The binder covers a patch of a RelE/StbE family addiction module toxin from Bacillota where a β-strand lies beside a helix bearing both acidic and hydrophobic side chains. Effects on binding are judged by scoring predicted complexes, so structures and outcomes alike are computed, not measured.

Target sequence: MSEKLLMEMKTYKLRYLPLFEEDVKNVAAYISHVLQNPDAAHNLIDDVETAILNMLYHPAIYEKVFSQCERVNPYYRIYVKNYTIYYVILDDIVEIRRFLYNGRDMNRLI

Starting minibinder, 87 residues: MSRREAAREEAGGPEVDEFMDRRLVGPDYEDDELGLYLIRVRGLYVVIRLADGELYVLMVTDDEREAAEAYRAVLRALRREAEEEAQ

Folding the sequences together gives this model.
């Protein structure tokens, strides 16, 4: 890997929608309290943050999601365990919007 | 309220306050007045800035030395900018 590729990482503003934060909080609370496994909840949060940070090297190379709404910017997705992170790129902003269980109808949820 | 706390609430950063405590590399790599921090998430070192309600990710690298040098370079630049504006 060349140093030039690493030095060319674009600076992004990272935004989390409140709904994404609620999504993560609900999943973490379920794992920690209902499944009584707080370590797994912490690991999932770390996995989510690591996936987002790794994505910021090249946010636009990830899988685009089919859009049924009139949208200027496509949604992108990345998988973390049984969940999917949905985000958009708005010029120099990467906005993290949802964290949903795999297989849910995201068109109604995003 | 510190810049870190205010920006975390507005920028939508991690929900758990202890996230920052677990991730800060050390007191030599945090400046609450300028909102500049070096954090570690697993094997990644990240230089971030919390300013004007926004979270800027300035560098992500697996090289601790590179991250530390970047933190110090950004810190010097921000301090120099602040001094020039005060004149």
């Amino acid at each position: 890997m060349s140093e030039k590729l690493l030095m060319e990482m674009k600076t992004y503003k990272l935004r989390y929608l409140p709904l994404f934060e609620e999504d993560v909080k609900n999943v973490a609370a379920y794992i920690s309290h209902v499944l009584q496994n707080p370590d797994a909840a912490h690991n999932l949060i770390d996995d989510v943050e690591t996936a987002i940070l790794n994505m910021l090297y090249h946010p636009a190379i990830y899988e685009k999601v089919f859009s049924q709404c009139e949208r200027v910017n496509p949604y992108y997705r990345i998988y973390v365990k049984n969940y999917t992170i949905y985000y958009v790129i708005l010029d120099d902003i990467v906005e993290i919007r949802r964290f949903l269980y795999n297989g849910r109808d995201m068109n109604r949820l995003i | 309220m510190s810049r870190r706390e205010a920006a975390r609430e507005e920028a939508g950063g991690p929900e758990v306050d202890e996230f920052m405590d677990r991730r800060l590399v050390g007191p030599d790599y945090e400046d609450d007045e300028l909102g500049l921090y070096l954090i570690r998430v697993r094997g990644l070192y990240v230089v971030i800035r919390l300013a004007d309600g926004e979270l800027y990710v300035l560098m992500v690298t697996d090289d601790e030395r590179e991250a530390a040098e970047a933190y110090r370079a950004v810190l010097r630049a921000l301090r120099r900018e602040a001094e020039e504006e005060a004149q």

In the starting model, the binder's third strand pairs with the target strand: binder L55 and V57 make backbone hydrogen bonds with target L14 and Y12, respectively. Binder V41, V46 and V60 gather around L53 of the target helix, while binder R22, R23 and R42 meet its acidic stretch of D46, D47 and E49. Each candidate is built from and compared with the reference, the best design so far, which at first is the starting sequence. All mutations are in the binder.

Candidate 1. Introducing M59Y is predicted to decrease affinity for the target. Binder M59, on the third strand, has no lasting contact with the target, and the tyrosine variant cannot be placed reliably. The contacts therefore do not explain the loss, and the reference stays.

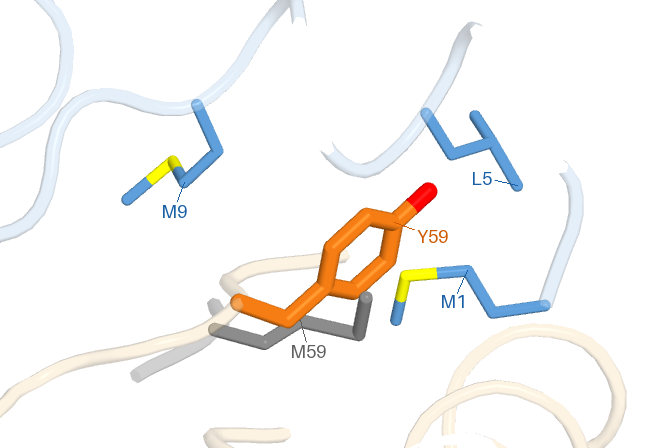
Close-up of M59Y, with the old side chain in gray, the new one in orange and target M1, L5 and M9 in blue. These views use one predicted model apiece and draw its polar contacts as dashes; the text counts only contacts that most of the models share.

Candidate 2. Relative to the reference, L58V gives a poorer predicted binder. Binder L58, also on the third strand, only grazes target T11, and with valine the complex has no dependable arrangement. Valine generally suits a β-strand, but that preference does not seem to be enough here.

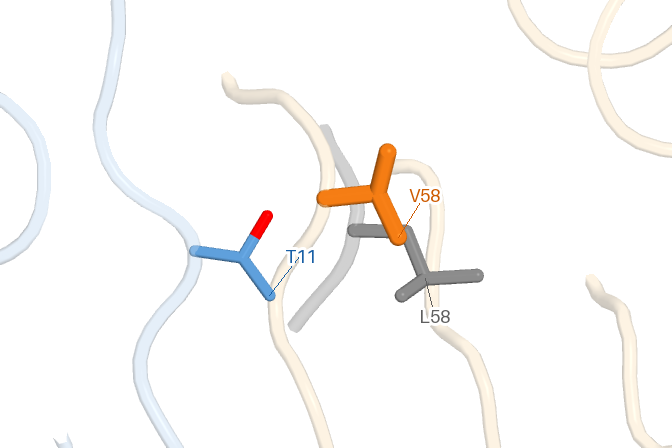
L58V beside target T11.

Candidate 3. R23Y+L55Y+Y56D appears strongly detrimental to modelled binding. In the reference, R23 on the binder's second helix forms salt bridges with target D46 and E49, while binder L55 and Y56 lie against target L14 and K13. The variant's placement is uncertain. Removing a positive charge opposite the acidic helix is a plausible cost, though it cannot be separated from the changes on the pairing strand.

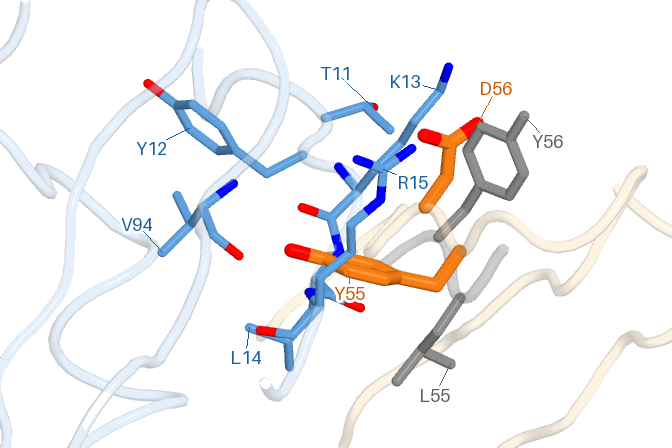
L55Y and Y56D laid onto the reference pose, with target T11 through R15 and V94.

Candidate 4. Predicted binding after L58A is worse than that of the reference. Alanine cuts back to a methyl group the side chain that brushed target T11, and no reliable binding mode emerges. So faint a contact explains little, although alanine's weaker preference for strands may contribute.

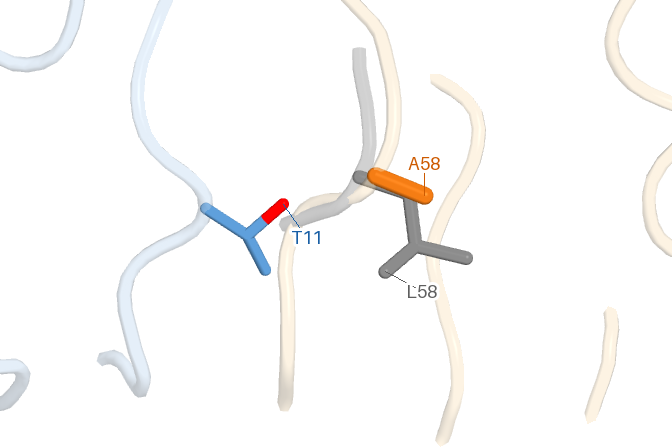
L58A superimposed on the reference pose, near target T11.

Candidate 5. Introducing F19S+L44D+L58Y lowers the computed affinity. Beforehand, F19 on the binder's second helix rests against target E49, L44 on its second strand skims target T50, L53 and N54, and L58 just reaches target T11. The new complex is too uncertain to read. An aspartate near an already acidic helix may be unwelcome, but no single mutation can be blamed.

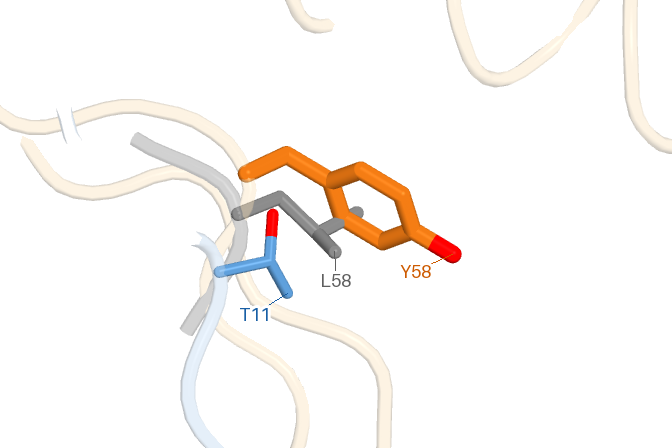
L58Y laid onto the reference pose, with target T11.

Candidate 6. Relative to the reference, L58Q is expected to make a poorer binder. Glutamine could in principle hydrogen-bond to target T11, which the leucine hardly reaches, but the model offers no trustworthy geometry to support such a bond. The cause of the decline stays open.

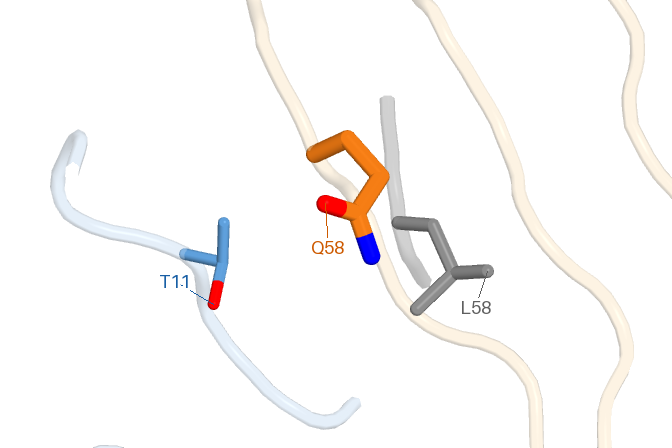
L58Q next to target T11.

Candidate 7. A11L+F19N+L55V appears detrimental to predicted binding. Binder A11, in the first helix, makes no regular target contact, whereas binder F19 leans on target E49 and binder L55 on target L14. The variant is not convincingly positioned. Valine retains the backbone groups needed for strand pairing, so reduced side-chain packing at 19 or 55 is one possible cause.

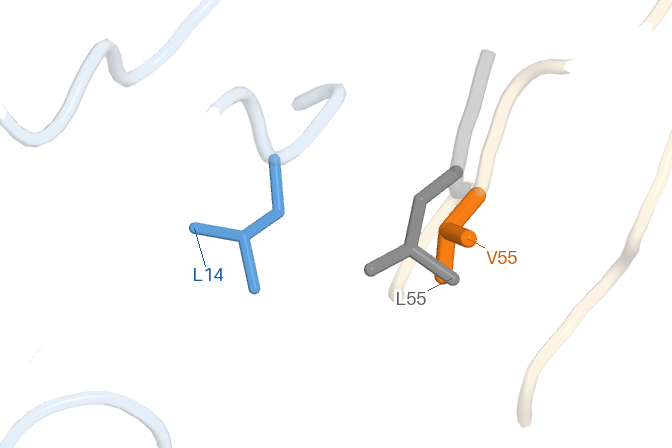
L55V and target L14.

Candidate 8. Computed binding after F19Y+R23F+L44Y is far worse than that of the reference. All three binder positions face the target helix, and with these aromatics installed the model does not settle on a complex. Phenylalanine cannot replace the salt bridges from R23 to target D46 and E49. Candidate 3 also removes this arginine and also falls steeply, which suggests that the charge matters, although neither candidate isolates it.

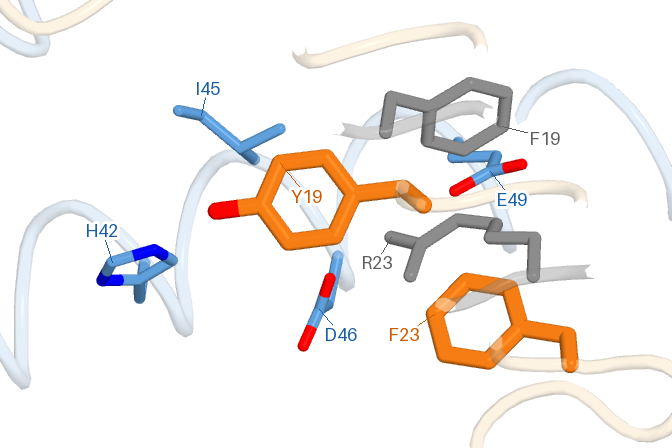
F19Y and R23F with target H42, I45, D46 and E49.

Candidate 9. Introducing L58Y+M59Y+E85A greatly increases the predicted affinity. Binder Y58 now sits against target T11, which leucine only grazed. Binder Y59, unlike the methionine, nestles among target L5, L6, M9 and Y57 and hydrogen-bonds to Y57. Position 85, in the binder's third helix, has no stable target contact before or after. Elsewhere, binder L44 gains packing against target T50, while the binder-to-target contacts F19–E49 and R23–D46 lapse, as does the backbone hydrogen bond from V60 to target Y57.

The tyrosines offer broad rings and seem to extend the interface toward the target's N-terminus. Yet M59Y alone fares worse, as does L58Y in the company of F19S+L44D. The gain therefore belongs to the combination, perhaps because the adjacent tyrosines support the same strand placement, and a role for E85A is not excluded. All three mutations are carried into the new reference.

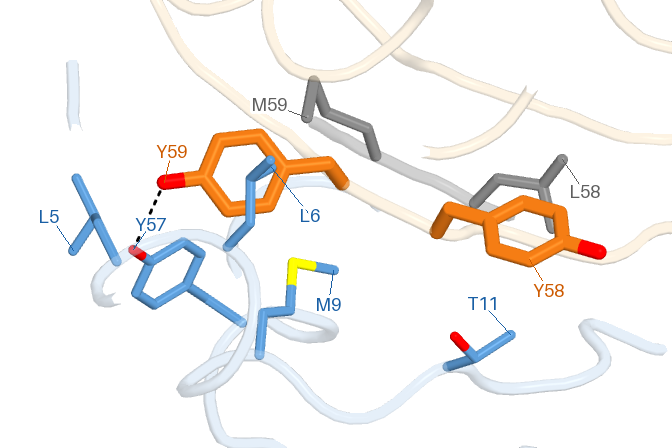
M59Y and L58Y with target L5, L6, M9, T11 and Y57.

Candidate 10. Relative to the new reference, V46L+V57T+V60Y yields a much poorer binder in the model. These valines cover hydrophobic target residues: V46 meets L53, V57 meets L14 and L56, and V60 meets M9 and L53. No credible placement survives their replacement. Extra bulk at 46 and 60 may crowd the patch, while threonine brings a hydroxyl into nonpolar surroundings.

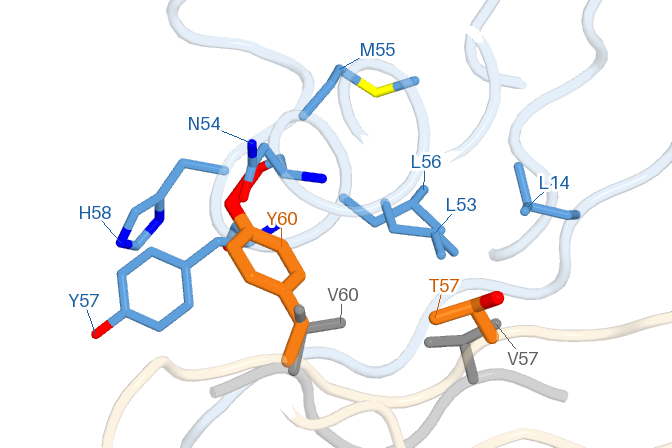
V57T and V60Y with target L14 and L53 through H58.

Candidate 11. F19R appears highly detrimental to computed binding. Binder F19 has only a glancing contact with target E49 in this reference, and arginine turns it into a salt bridge. Binder V60 also gains contact with target Y57. However, binder R42 loses its packing and salt bridge with target D46, and binder L44 leaves target T50. The new charge pair apparently fails to repay what is disturbed along the helix.

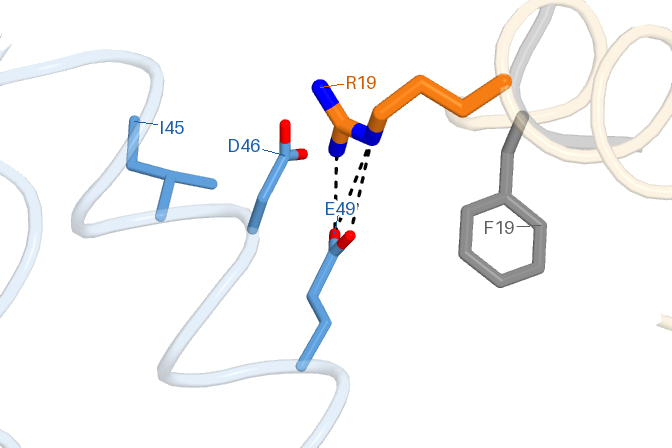
F19R with target I45, D46 and E49, the old binder laid onto the new pose.

Candidate 12. Modelled binding after V46F+L55W+Y59L is far worse than that of the reference. Binder F46 reaches target N54 as well as L53, and W55 preserves the backbone bond and packing with target L14. Binder L59 still touches target Y57 but gives up the hydrogen bond and the contacts with L5, L6 and M9. The whole binder shifts: its F19 gains target E49 and L53, its R23 trades E49 for D46, and its V41 and R42 stop packing against L53 and D46. Both the missing tyrosine and the added bulk could contribute.

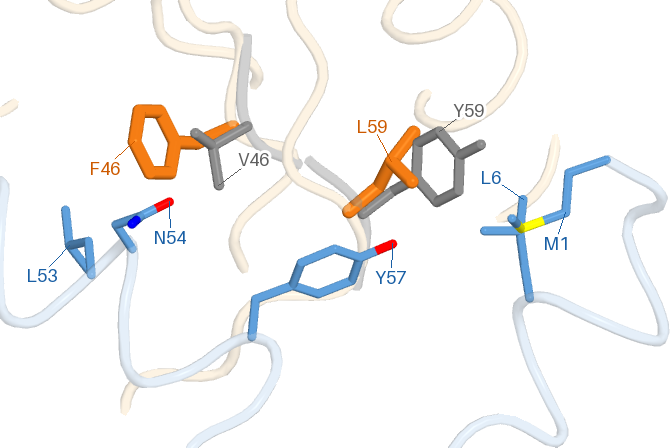
Y59L and V46F with target M1, L6, L53, N54 and Y57, the old binder laid onto the new pose.

Candidate 13. Introducing R42I sharply decreases the expected affinity. From a binder loop, R42 hydrogen-bonds to target N43, lies along D46 and forms salt bridges with D46 and D47. Isoleucine is short and uncharged, and the variant cannot be positioned with confidence. This single mutation points to the arginine's reach and charge as important at the acidic patch.

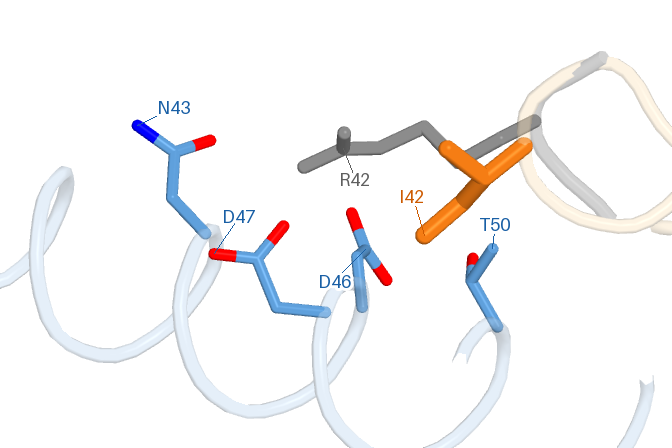
R42I laid onto the reference pose, with target N43, D46, D47 and T50.

Candidate 14. Relative to the reference, V46A makes a better predicted binder. Alanine, on the binder's second strand, keeps the valine's contact with target L53. Binder F19 returns to target E49 and binder R23 regains its salt bridge with target D46, although binder Y59 no longer packs against target Y57. The smaller side chain may let the binder seat more comfortably on the helix. V46A is kept, and this candidate becomes the reference.

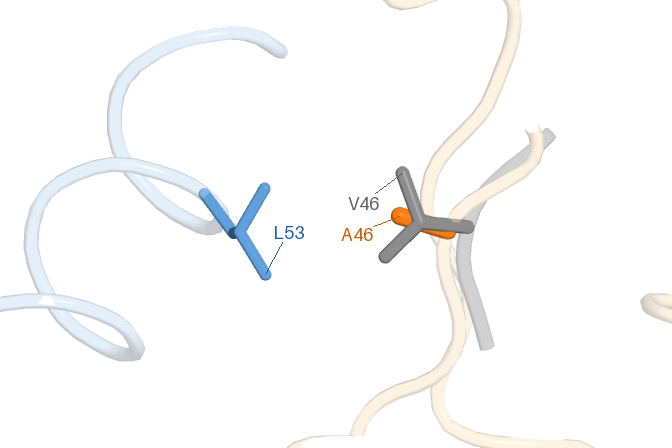
V46A beside target L53.

Candidate 15. Y56H+D62N+A70E appears very detrimental to predicted binding. Binder Y56 spans target T11 and K13, whereas histidine keeps only K13. The other two binder positions previously had no lasting contact; now N62, in a loop, brushes target Y57, and E70, in the third helix, forms a salt bridge with target K4. The binder moves, and its Y59 loses target L5. Poorer packing may outweigh the added charge pair, but the individual effects are unresolved.

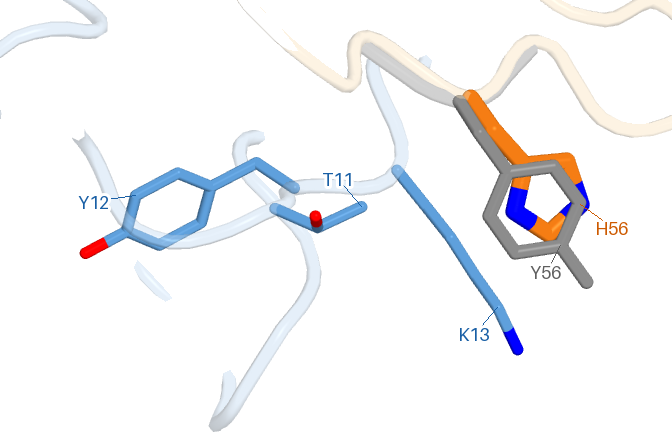
Y56H with target T11, Y12 and K13.

Candidate 16. Computed binding after Y58H is on par with that of the reference. Histidine stays against target T11 and adds a hydrogen bond to it, and binder L44 picks up target N54. Either polar ring seems able to serve at 58 in this background. With no clear gain, the reference keeps Y58.

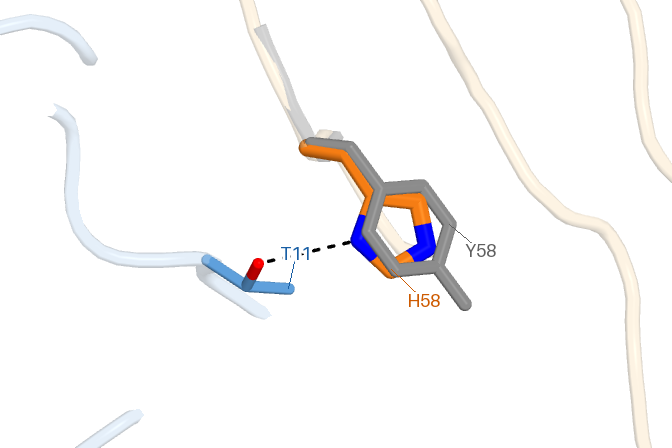
Y58H next to target T11.

Candidate 17. Introducing V60L decreases the modelled affinity. Leucine retains the valine's contacts with target M9, L53 and Y57, reaches L56 and adds a backbone hydrogen bond to Y57. Binder L44 and Y59 also gain target N54 and M1, respectively. These richer contacts do not account for the decline, and V60 stays.

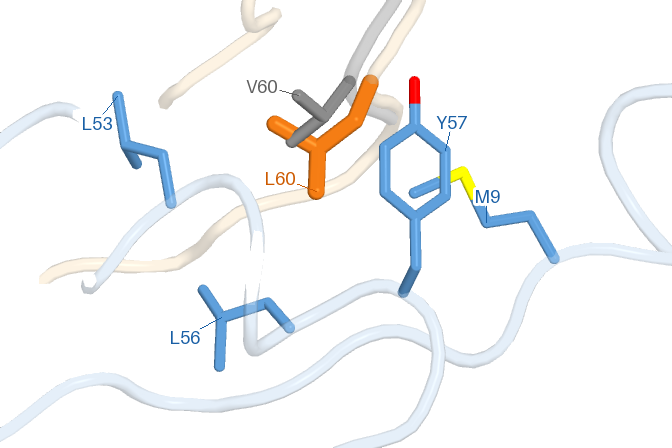
V60L among target M9, L53, L56 and Y57.

Candidate 18. Relative to the reference, L44S+V57F+Y58F is predicted to make a far poorer binder. In the reference, binder L44 rests on target T50, V57 pairs with target Y12 while fitting against L14 and L56, and Y58 covers target T11. The variant has no well-defined binding mode. Phenylalanine may be too large at 57 and serine too small at 44, though no mutation is tested alone.

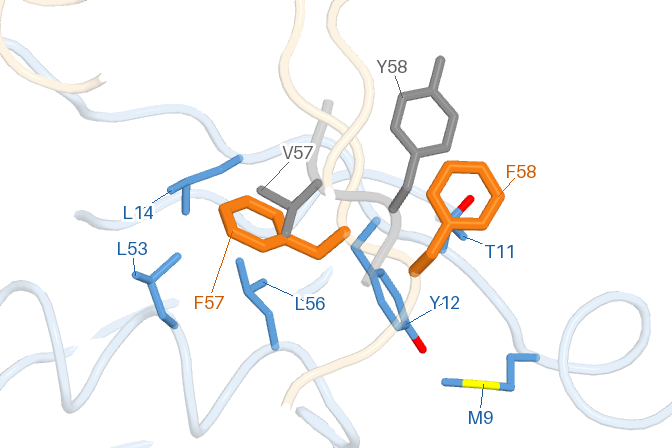
V57F and Y58F with target M9, T11, Y12, L14, L53 and L56.

The best design overall is candidate 14, which carries V46A+L58Y+M59Y+E85A. It is predicted to bind far better than the start, and its interface is modelled with confidence.

Final sequence: MSRREAAREEAGGPEVDEFMDRRLVGPDYEDDELGLYLIRVRGLYAVIRLADGELYVYYVTDDEREAAEAYRAVLRALRREAEEAAQ

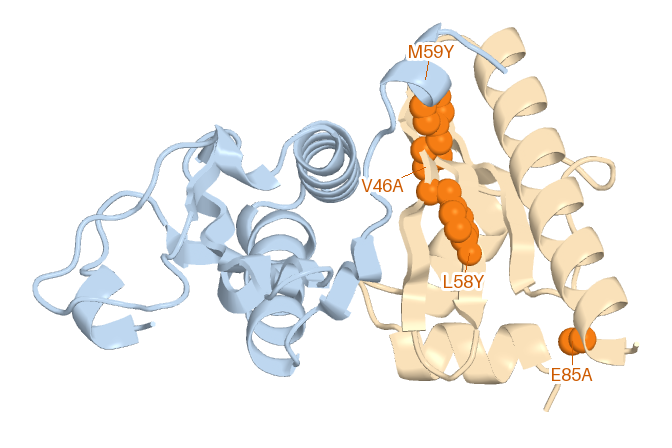
The whole final complex, with the target in pale blue, the binder in pale orange and the side chains that differ from the start as orange spheres.

The predictions favor a binder that pairs a strand with target Y12 and L14 while also covering the neighboring helix. Along that strand, they favor aliphatic L55 and V57 against target L14, with V57 also reaching L56, and Y56 over target T11 and K13. Binder E54 pairs with target R15, though it is never varied. Tyrosines at binder 58 and 59 are favored in combination, the first on target T11, where histidine does about as well, and the second against target L5 and M9.

Around target L53, the models prefer compact nonpolar side chains: alanine over valine at binder 46 and valine over leucine at 60, with V41 alongside and L44 on target T50. Opposite target D46, D47 and E49, they favor arginine at binder 42 and probably at 23, but phenylalanine over arginine at 19. They disfavor removing those arginines, adding bulk around target L53, and installing Y59 alone in the starting sequence. An extra salt bridge or a wider set of contacts does not by itself improve predicted binding, particularly when existing contacts are displaced.